Researcher: The binder covers a stretch of beta strands and adjoining loops on an FeS-binding protein from Planctomycetota.

The target sequence, possibly one domain of the protein, is: MSPRKFFCTFPQERISEPIISHTLGEKFGVVPNIRAASIDDAVALVAVEIEGDPEQIEKAVAYLVEKGVKVEEMAADGENPSA

The starting minibinder, 66 residues long, is: SRRRWSEEDLARPLAMALRALRNGGVFIYDPDYYVEESPEEAQRMLRRLGYDASIEETERVLALMR

The two are predicted to dock like this:
Amino acid sequence: MSPRKFFCTFPQERISEPIISHTLGEKFGVVPNIRAASIDDAVALVAVEIEGDPEQIEKAVAYLVEKGVKVEEMAADGENPSA
Amino acid sequence: SRRRWSEEDLARPLAMALRALRNGGVFIYDPDYYVEESPEEAQRMLRRLGYDASIEETERVLALMR
Repeated sequence: MSPRKFFCTFPQERISEPIISHTLGEKFGVVPNIRAASIDDAVALVAVEIEGDPEQIEKAVAYLVEKGVKVEEMAADGENPSA
Repeated sequence: SRRRWSEEDLARPLAMALRALRNGGVFIYDPDYYVEESPEEAQRMLRRLGYDASIEETERVLALMR
């Protein structure tokens, strides 16, 4: 079962909330792994890999969207240009 | 063990680092994802996302990802 990778854009009002670092694990039992993040006073951009039950990952993504986070799924490691 | 971004994905963390450099923000990076791309290759990837960075700026971006 491969982790799914997402690029998340957190609007300014959500930057201080521990959504990825705490809430996703608490609510959905998934394990988010932050691979890159860019944070300024306007936005937080986060590349995160989420491990867990596929249904719970989908619920976690829906939760992020409901909170106003823009979520784009990134290519899996096996989806390189050579594929 | 060391990991790599796919070529399609690498443009995103490059753009994130560039944004942090230009806006005085914080950039956080997982050292398990190494980057072997040259400054010229990285510059092309940034341009595909619409970022016109100089080679010097791109070298600073790559330094943040080490």

Modeller: Its strand pairs with a target strand, while its first helix and nearby loops cover the surrounding surface. Every structure, gain, loss and neutral result here is computed, not measured.

Researcher: What does Ile28Glu do in the binder's strand?

Modeller: It is predicted to be neutral, so Ile28 stays. Both residues make the same backbone hydrogen bond with target Ala37, which needs no particular side chain.

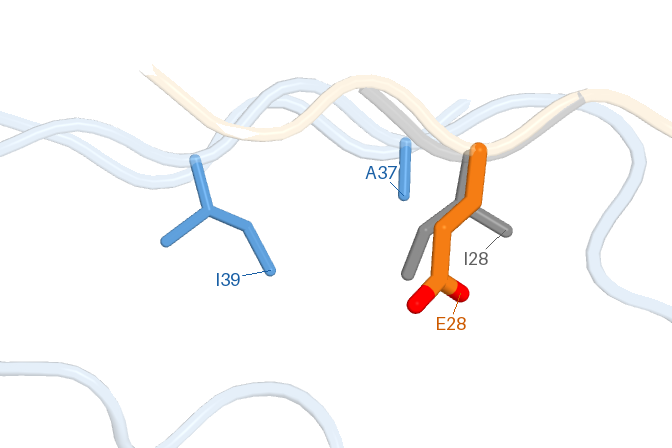
Ile28Glu is shown near target Ala37 and Ile39, with the old side chain gray, the new one orange and target residues blue. Only one of the repeated predictions is pictured each time, with dashes for its possible hydrogen bonds; the description keeps to bonds found in a majority of the models.

Researcher: And Arg19Met + Asp30Gln, in the helix and the loop after the strand?

Modeller: That variant ranks far lower and is dropped. Arg19 originally forms a salt bridge with target Asp40, and Asp30 with target Arg35. Losing both charges is a plausible cause, but the variant cannot be placed reliably, so its contacts are unknown.

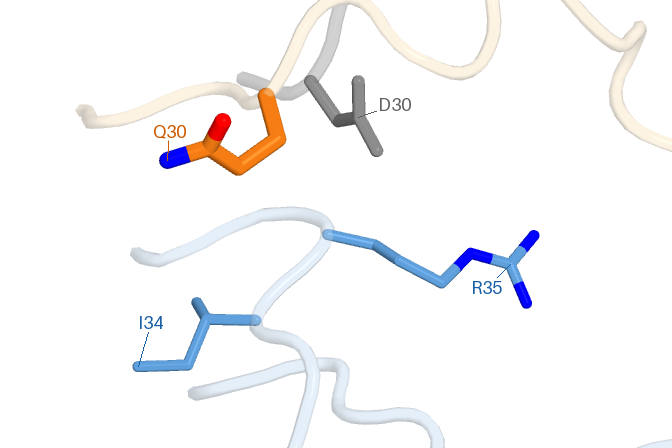
Asp30Gln is shown with target Ile34 and Arg35.

Researcher: What about Tyr33Trp, further along that loop?

Modeller: It is expected to hurt, so tyrosine stays. Tryptophan still lies against target Arg35 and touches target Glu49, but loses the hydrogen bond to that glutamate, suggesting that tyrosine's hydroxyl matters.

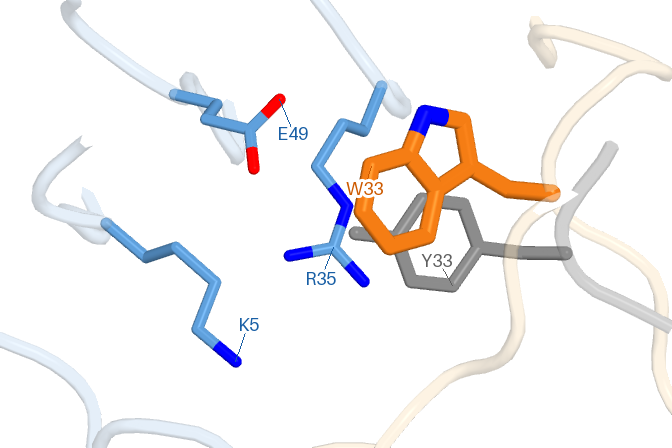
Tyr33Trp is shown with target Lys5, Arg35 and Glu49.

Researcher: How does Val26Glu fare in the strand?

Modeller: It comes out ahead in the prediction and becomes the best design so far. The backbone hydrogen bond with target Ile39 is unchanged, so the contacts do not explain the gain.

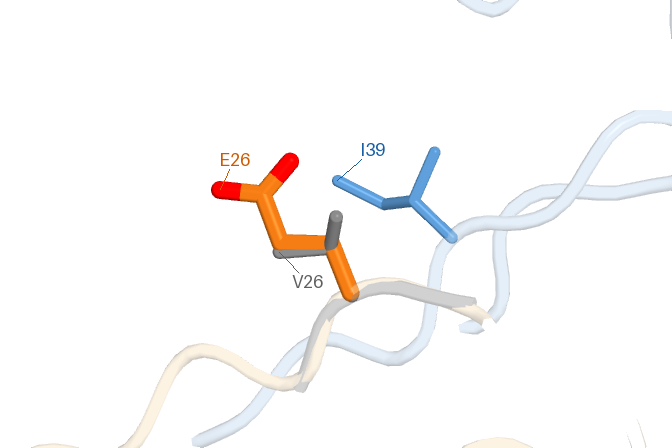
Val26Glu is shown beside target Ile39.

Researcher: And Asp9Asn + Tyr34Glu, in the helix and a loop?

Modeller: The pair is predicted to be beneficial, and both edits carry forward. Asn9 gives up a salt bridge with target Lys5, keeps its contacts with target Met74 and Ala75, and hydrogen-bonds to target Asp77. Binder Tyr33 now bonds to that lysine. Position 34 has no stable target contact either way, and this variant cannot separate the two edits.

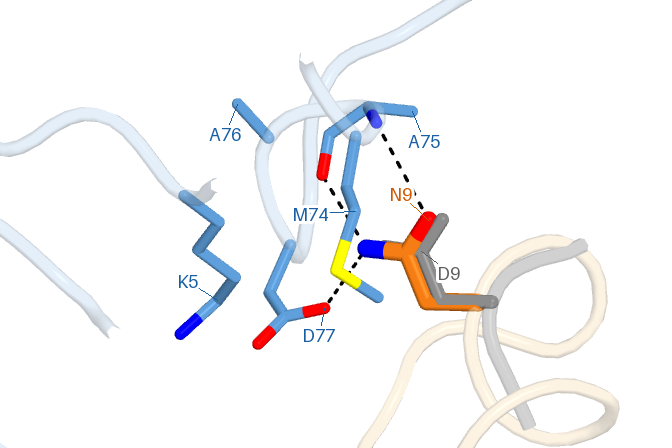
Asp9Asn is shown with target Lys5, Met74, Ala75 and Asp77.

Researcher: What happens with Asp30Leu?

Modeller: Predicted affinity is far lower, so Asp30 stays. Leucine keeps the backbone bond and packing with target Arg35 but cannot form the salt bridge. Binder Asp32 picks one up instead, which apparently does not replace a negative charge at position 30.

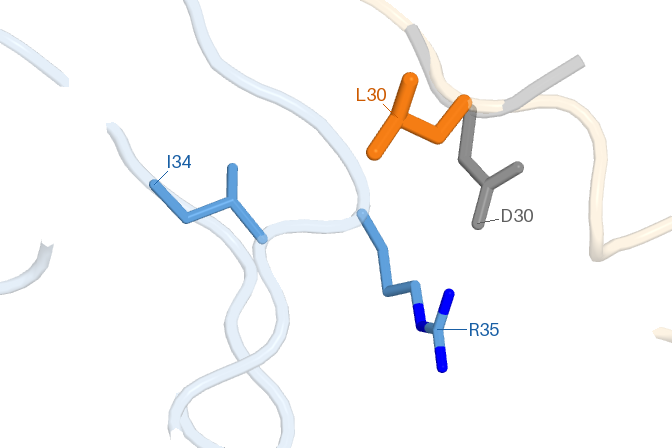
Asp30Leu is shown with target Ile34 and Arg35.

Researcher: And Trp5Tyr, in the loop before the helix?

Modeller: It ranks lower and is set aside. Tryptophan rests against target Arg35, whereas tyrosine only grazes target Arg35 and Asp77. The smaller ring probably covers this surface less well, despite a new hydrogen bond from binder Ser6 to target Asp77.

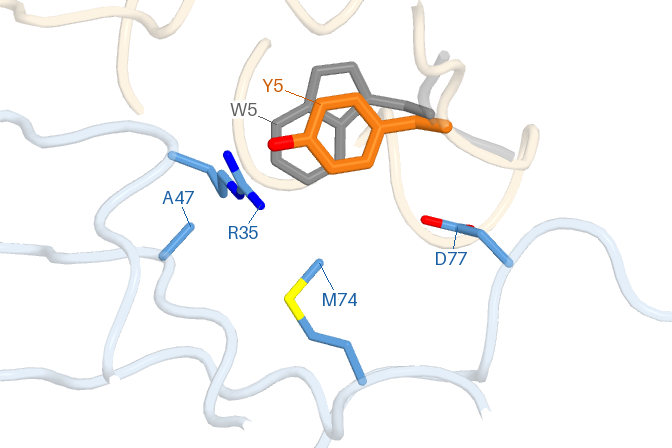
Trp5Tyr is shown with target Arg35, Ala47, Met74 and Asp77.

Researcher: What does Pro13Ile do within the helix?

Modeller: It is expected to help, and joins the best design so far. Proline hardly reaches target Ala36, while isoleucine packs against both Ala36 and target Phe7. It likely fills this hydrophobic patch better, and removing proline may also steady the helix.

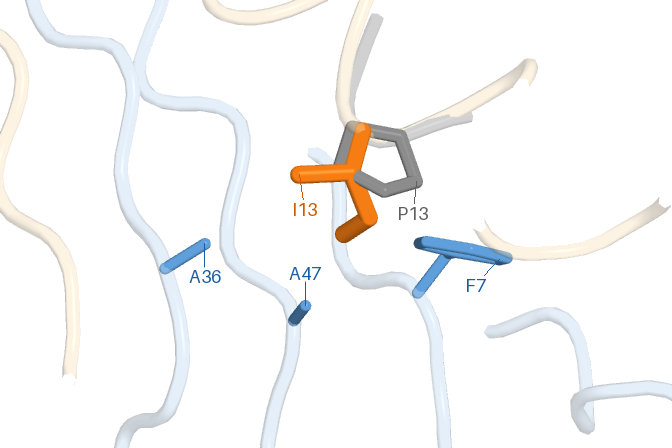
Pro13Ile is shown with target Phe7, Ala36 and Ala47.

Researcher: How about Arg3Lys + Ile28Leu, near the N-terminus and in the strand?

Modeller: The variant ranks about level, and neither edit is kept. Lys3 loses arginine's salt bridge with target Glu49 and remains near the positive target Arg35. Leu28 matches isoleucine's backbone bond and packing with target Ala37. That salt bridge seems dispensable in this combination.

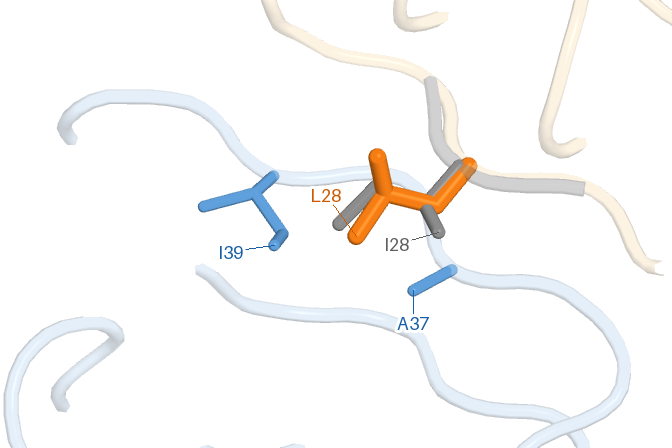
Ile28Leu is shown with target Ala37 and Ile39.

Researcher: And Trp5Gly?

Modeller: It is predicted to be deleterious, so Trp5 remains. Glycine loses the packing against target Arg35 and Met74, and binder Asp30 loses its salt bridge to that arginine. The large ring may help hold the arginine in place.

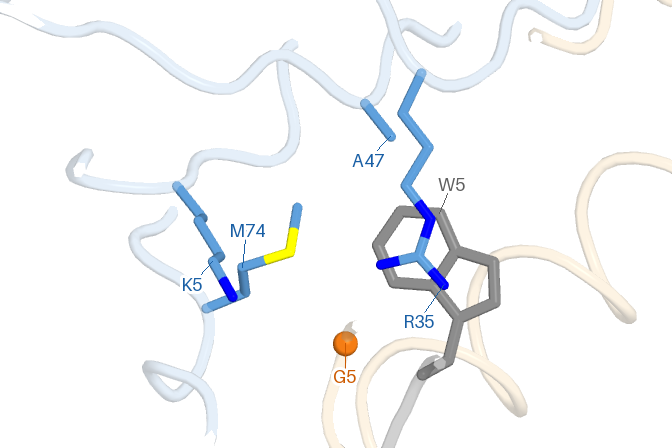
Trp5Gly is shown with target Lys5, Arg35, Ala47 and Met74.

Researcher: What about Gly25Met, in the loop just before the strand?

Modeller: It comes out behind in the prediction and is dropped. Glycine only brushes the target, whereas methionine lies against target Ser38, Ile39 and Asp40. However, binder Asn23 loses its hydrogen bond and packing with that aspartate. The added bulk may distort a turn that suits glycine.

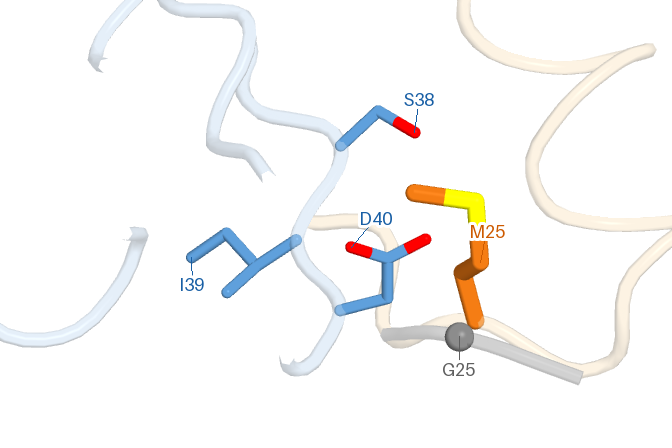
Gly25Met is shown with target Ser38, Ile39 and Asp40.

Researcher: How does Asn9Tyr + Arg12Leu fare in the helix?

Modeller: It ranks far lower, and both edits are discarded. Tyr9 reaches target Lys5 and Ala47, and its hydrogen bond moves from the backbone of target Ala75 to that of Phe6. Leu12 still touches target Phe7 but loses the salt bridge with target Glu72. Binder Trp5 and Ile13 also lose some packing. Crowding, the missing charge or both could be responsible.

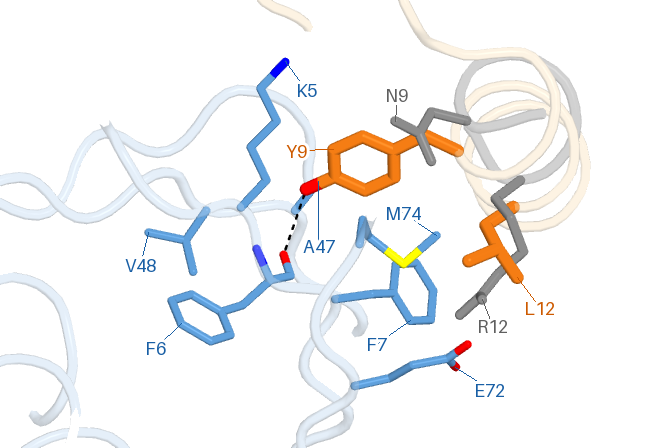
Asn9Tyr + Arg12Leu is shown with target Lys5, Phe6, Phe7, Ala47, Glu72 and Met74.

Researcher: And Glu26Tyr?

Modeller: It is predicted to be neutral, so Glu26 stays. The backbone bond with target Ile39 persists. Since tyrosine does about as well, the earlier gain over valine probably does not depend on negative charge.

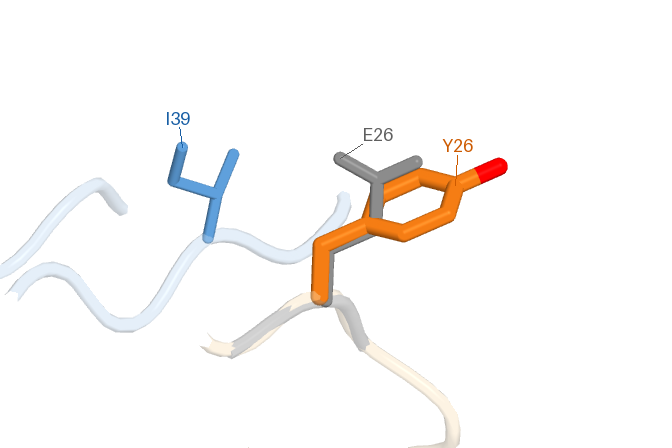
Glu26Tyr is shown beside target Ile39.

Researcher: What about Asn9Asp, restoring the starting residue?

Modeller: Predicted affinity is about the same, and Asn9 is retained. Aspartate keeps the contacts with target Met74 and Ala75 but not target Phe7. This hints that Tyr34Glu contributed to the earlier paired gain, although binder position 13 has changed since then.

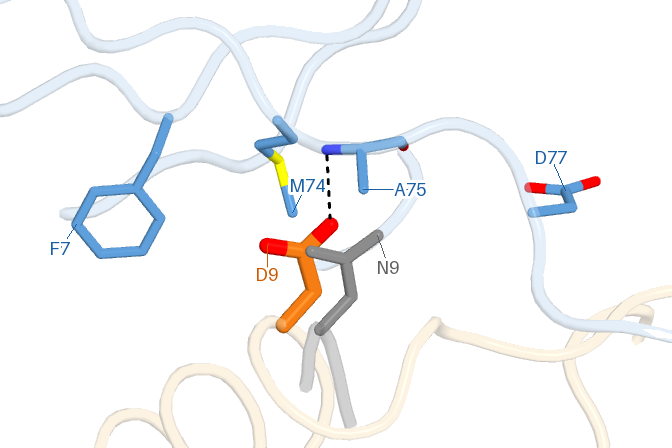
Asn9Asp is shown with target Phe7, Met74, Ala75 and Asp77.

Researcher: And Arg19Glu + Phe27Ala, in the helix and strand?

Modeller: That pair is expected to hurt greatly and is not kept. Glu19 replaces the salt bridge to target Asp40 with a like charge, while Ala27 gives up most of the ring's packing along target Ala36, Ala37 and Ser38. Either loss could matter, and their shares are unresolved.

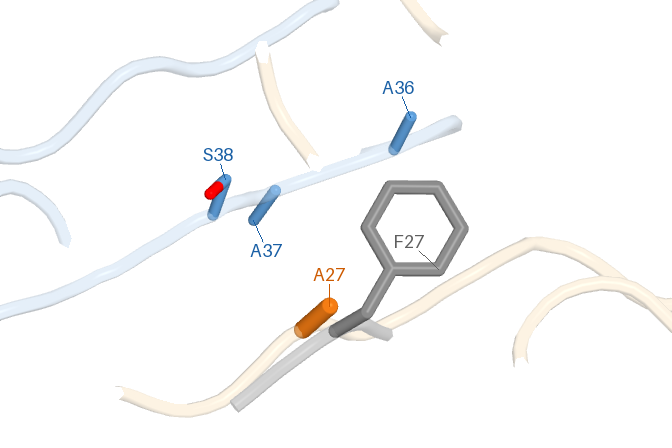
Phe27Ala is shown with target Ala36, Ala37 and Ser38.

Researcher: What does Tyr33Glu do?

Modeller: It ranks lower, so Tyr33 remains. Despite its opposite charge, glutamate scarcely meets target Arg35, and the hydrogen bond to target Glu49 disappears. Together with the tryptophan result, this suggests the site prefers a ring bearing a hydroxyl.

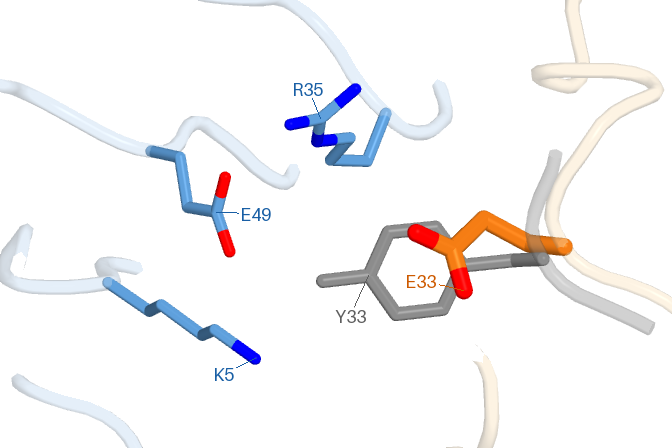
Tyr33Glu is shown with target Lys5, Arg35 and Glu49.

Researcher: How about Asn23Phe + Ile28Phe, in the helix and strand?

Modeller: It comes out level in the prediction and is not adopted. Phe23 loses asparagine's hydrogen bond to target Asp40. Phe28 keeps the backbone bond with target Ala37 while shifting its packing to target Ile34, Arg35 and Ala36. The effects may cancel, or both may be small.

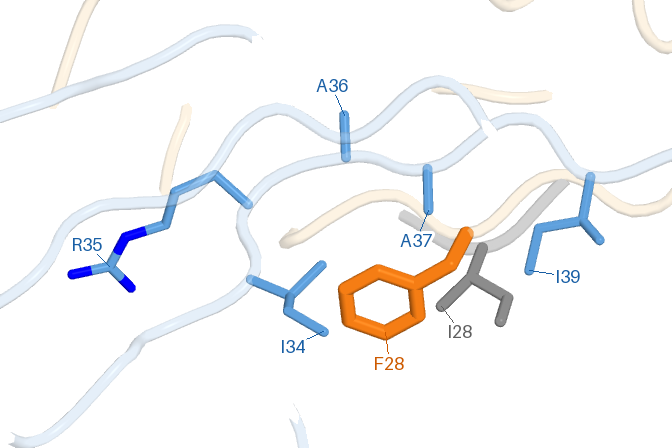
Ile28Phe is shown with target Ile34, Arg35, Ala36, Ala37 and Ile39.

Researcher: Which design is best overall?

Modeller: The one carrying Asp9Asn + Pro13Ile + Val26Glu + Tyr34Glu. It ranks far higher than the start, and its interface is predicted with confidence.

Its sequence is: SRRRWSEENLARILAMALRALRNGGEFIYDPDYEVEESPEEAQRMLRRLGYDASIEETERVLALMR

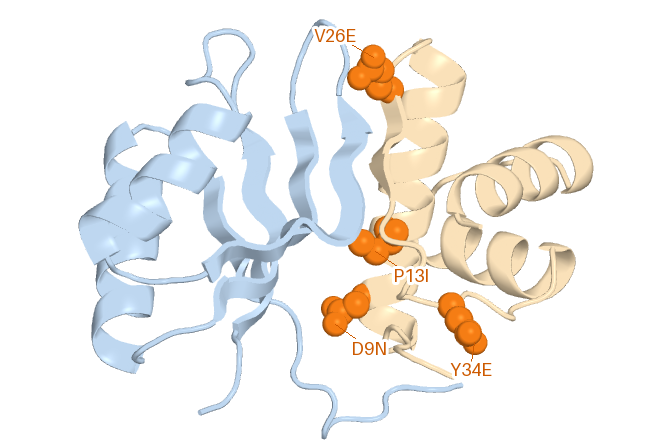
The whole final complex is shown with the target pale blue, the binder pale orange and side chains that differ from the start as orange spheres.

Researcher: What does this target want from a binder?

Modeller: The predictions favor backbone pairing from binder positions 26, 28 and 30 to target Ile39, Ala37 and Arg35. Position 28 appears tolerant, while position 26 does better with glutamate or tyrosine than valine. Alongside, hydrophobic binder Ile13, Met16 and Phe27 cover the patch around target Phe7 and Ala36, though the case for Met16 rests on contacts alone.

Around target Arg35, they favor a binder with a large ring at Trp5, a negative charge at Asp30, and Tyr33 reaching target Glu49. Binder Arg12 and Arg19 complement target Glu72 and Asp40, although each is changed only in paired edits. Binder position 9 accepts asparagine or aspartate, and Glu34 is retained without a clear interface role. The predictions argue against shrinking binder Trp5, neutralizing Asp30, replacing Tyr33 or adding bulk at Gly25, even when the replacement touches more of the target.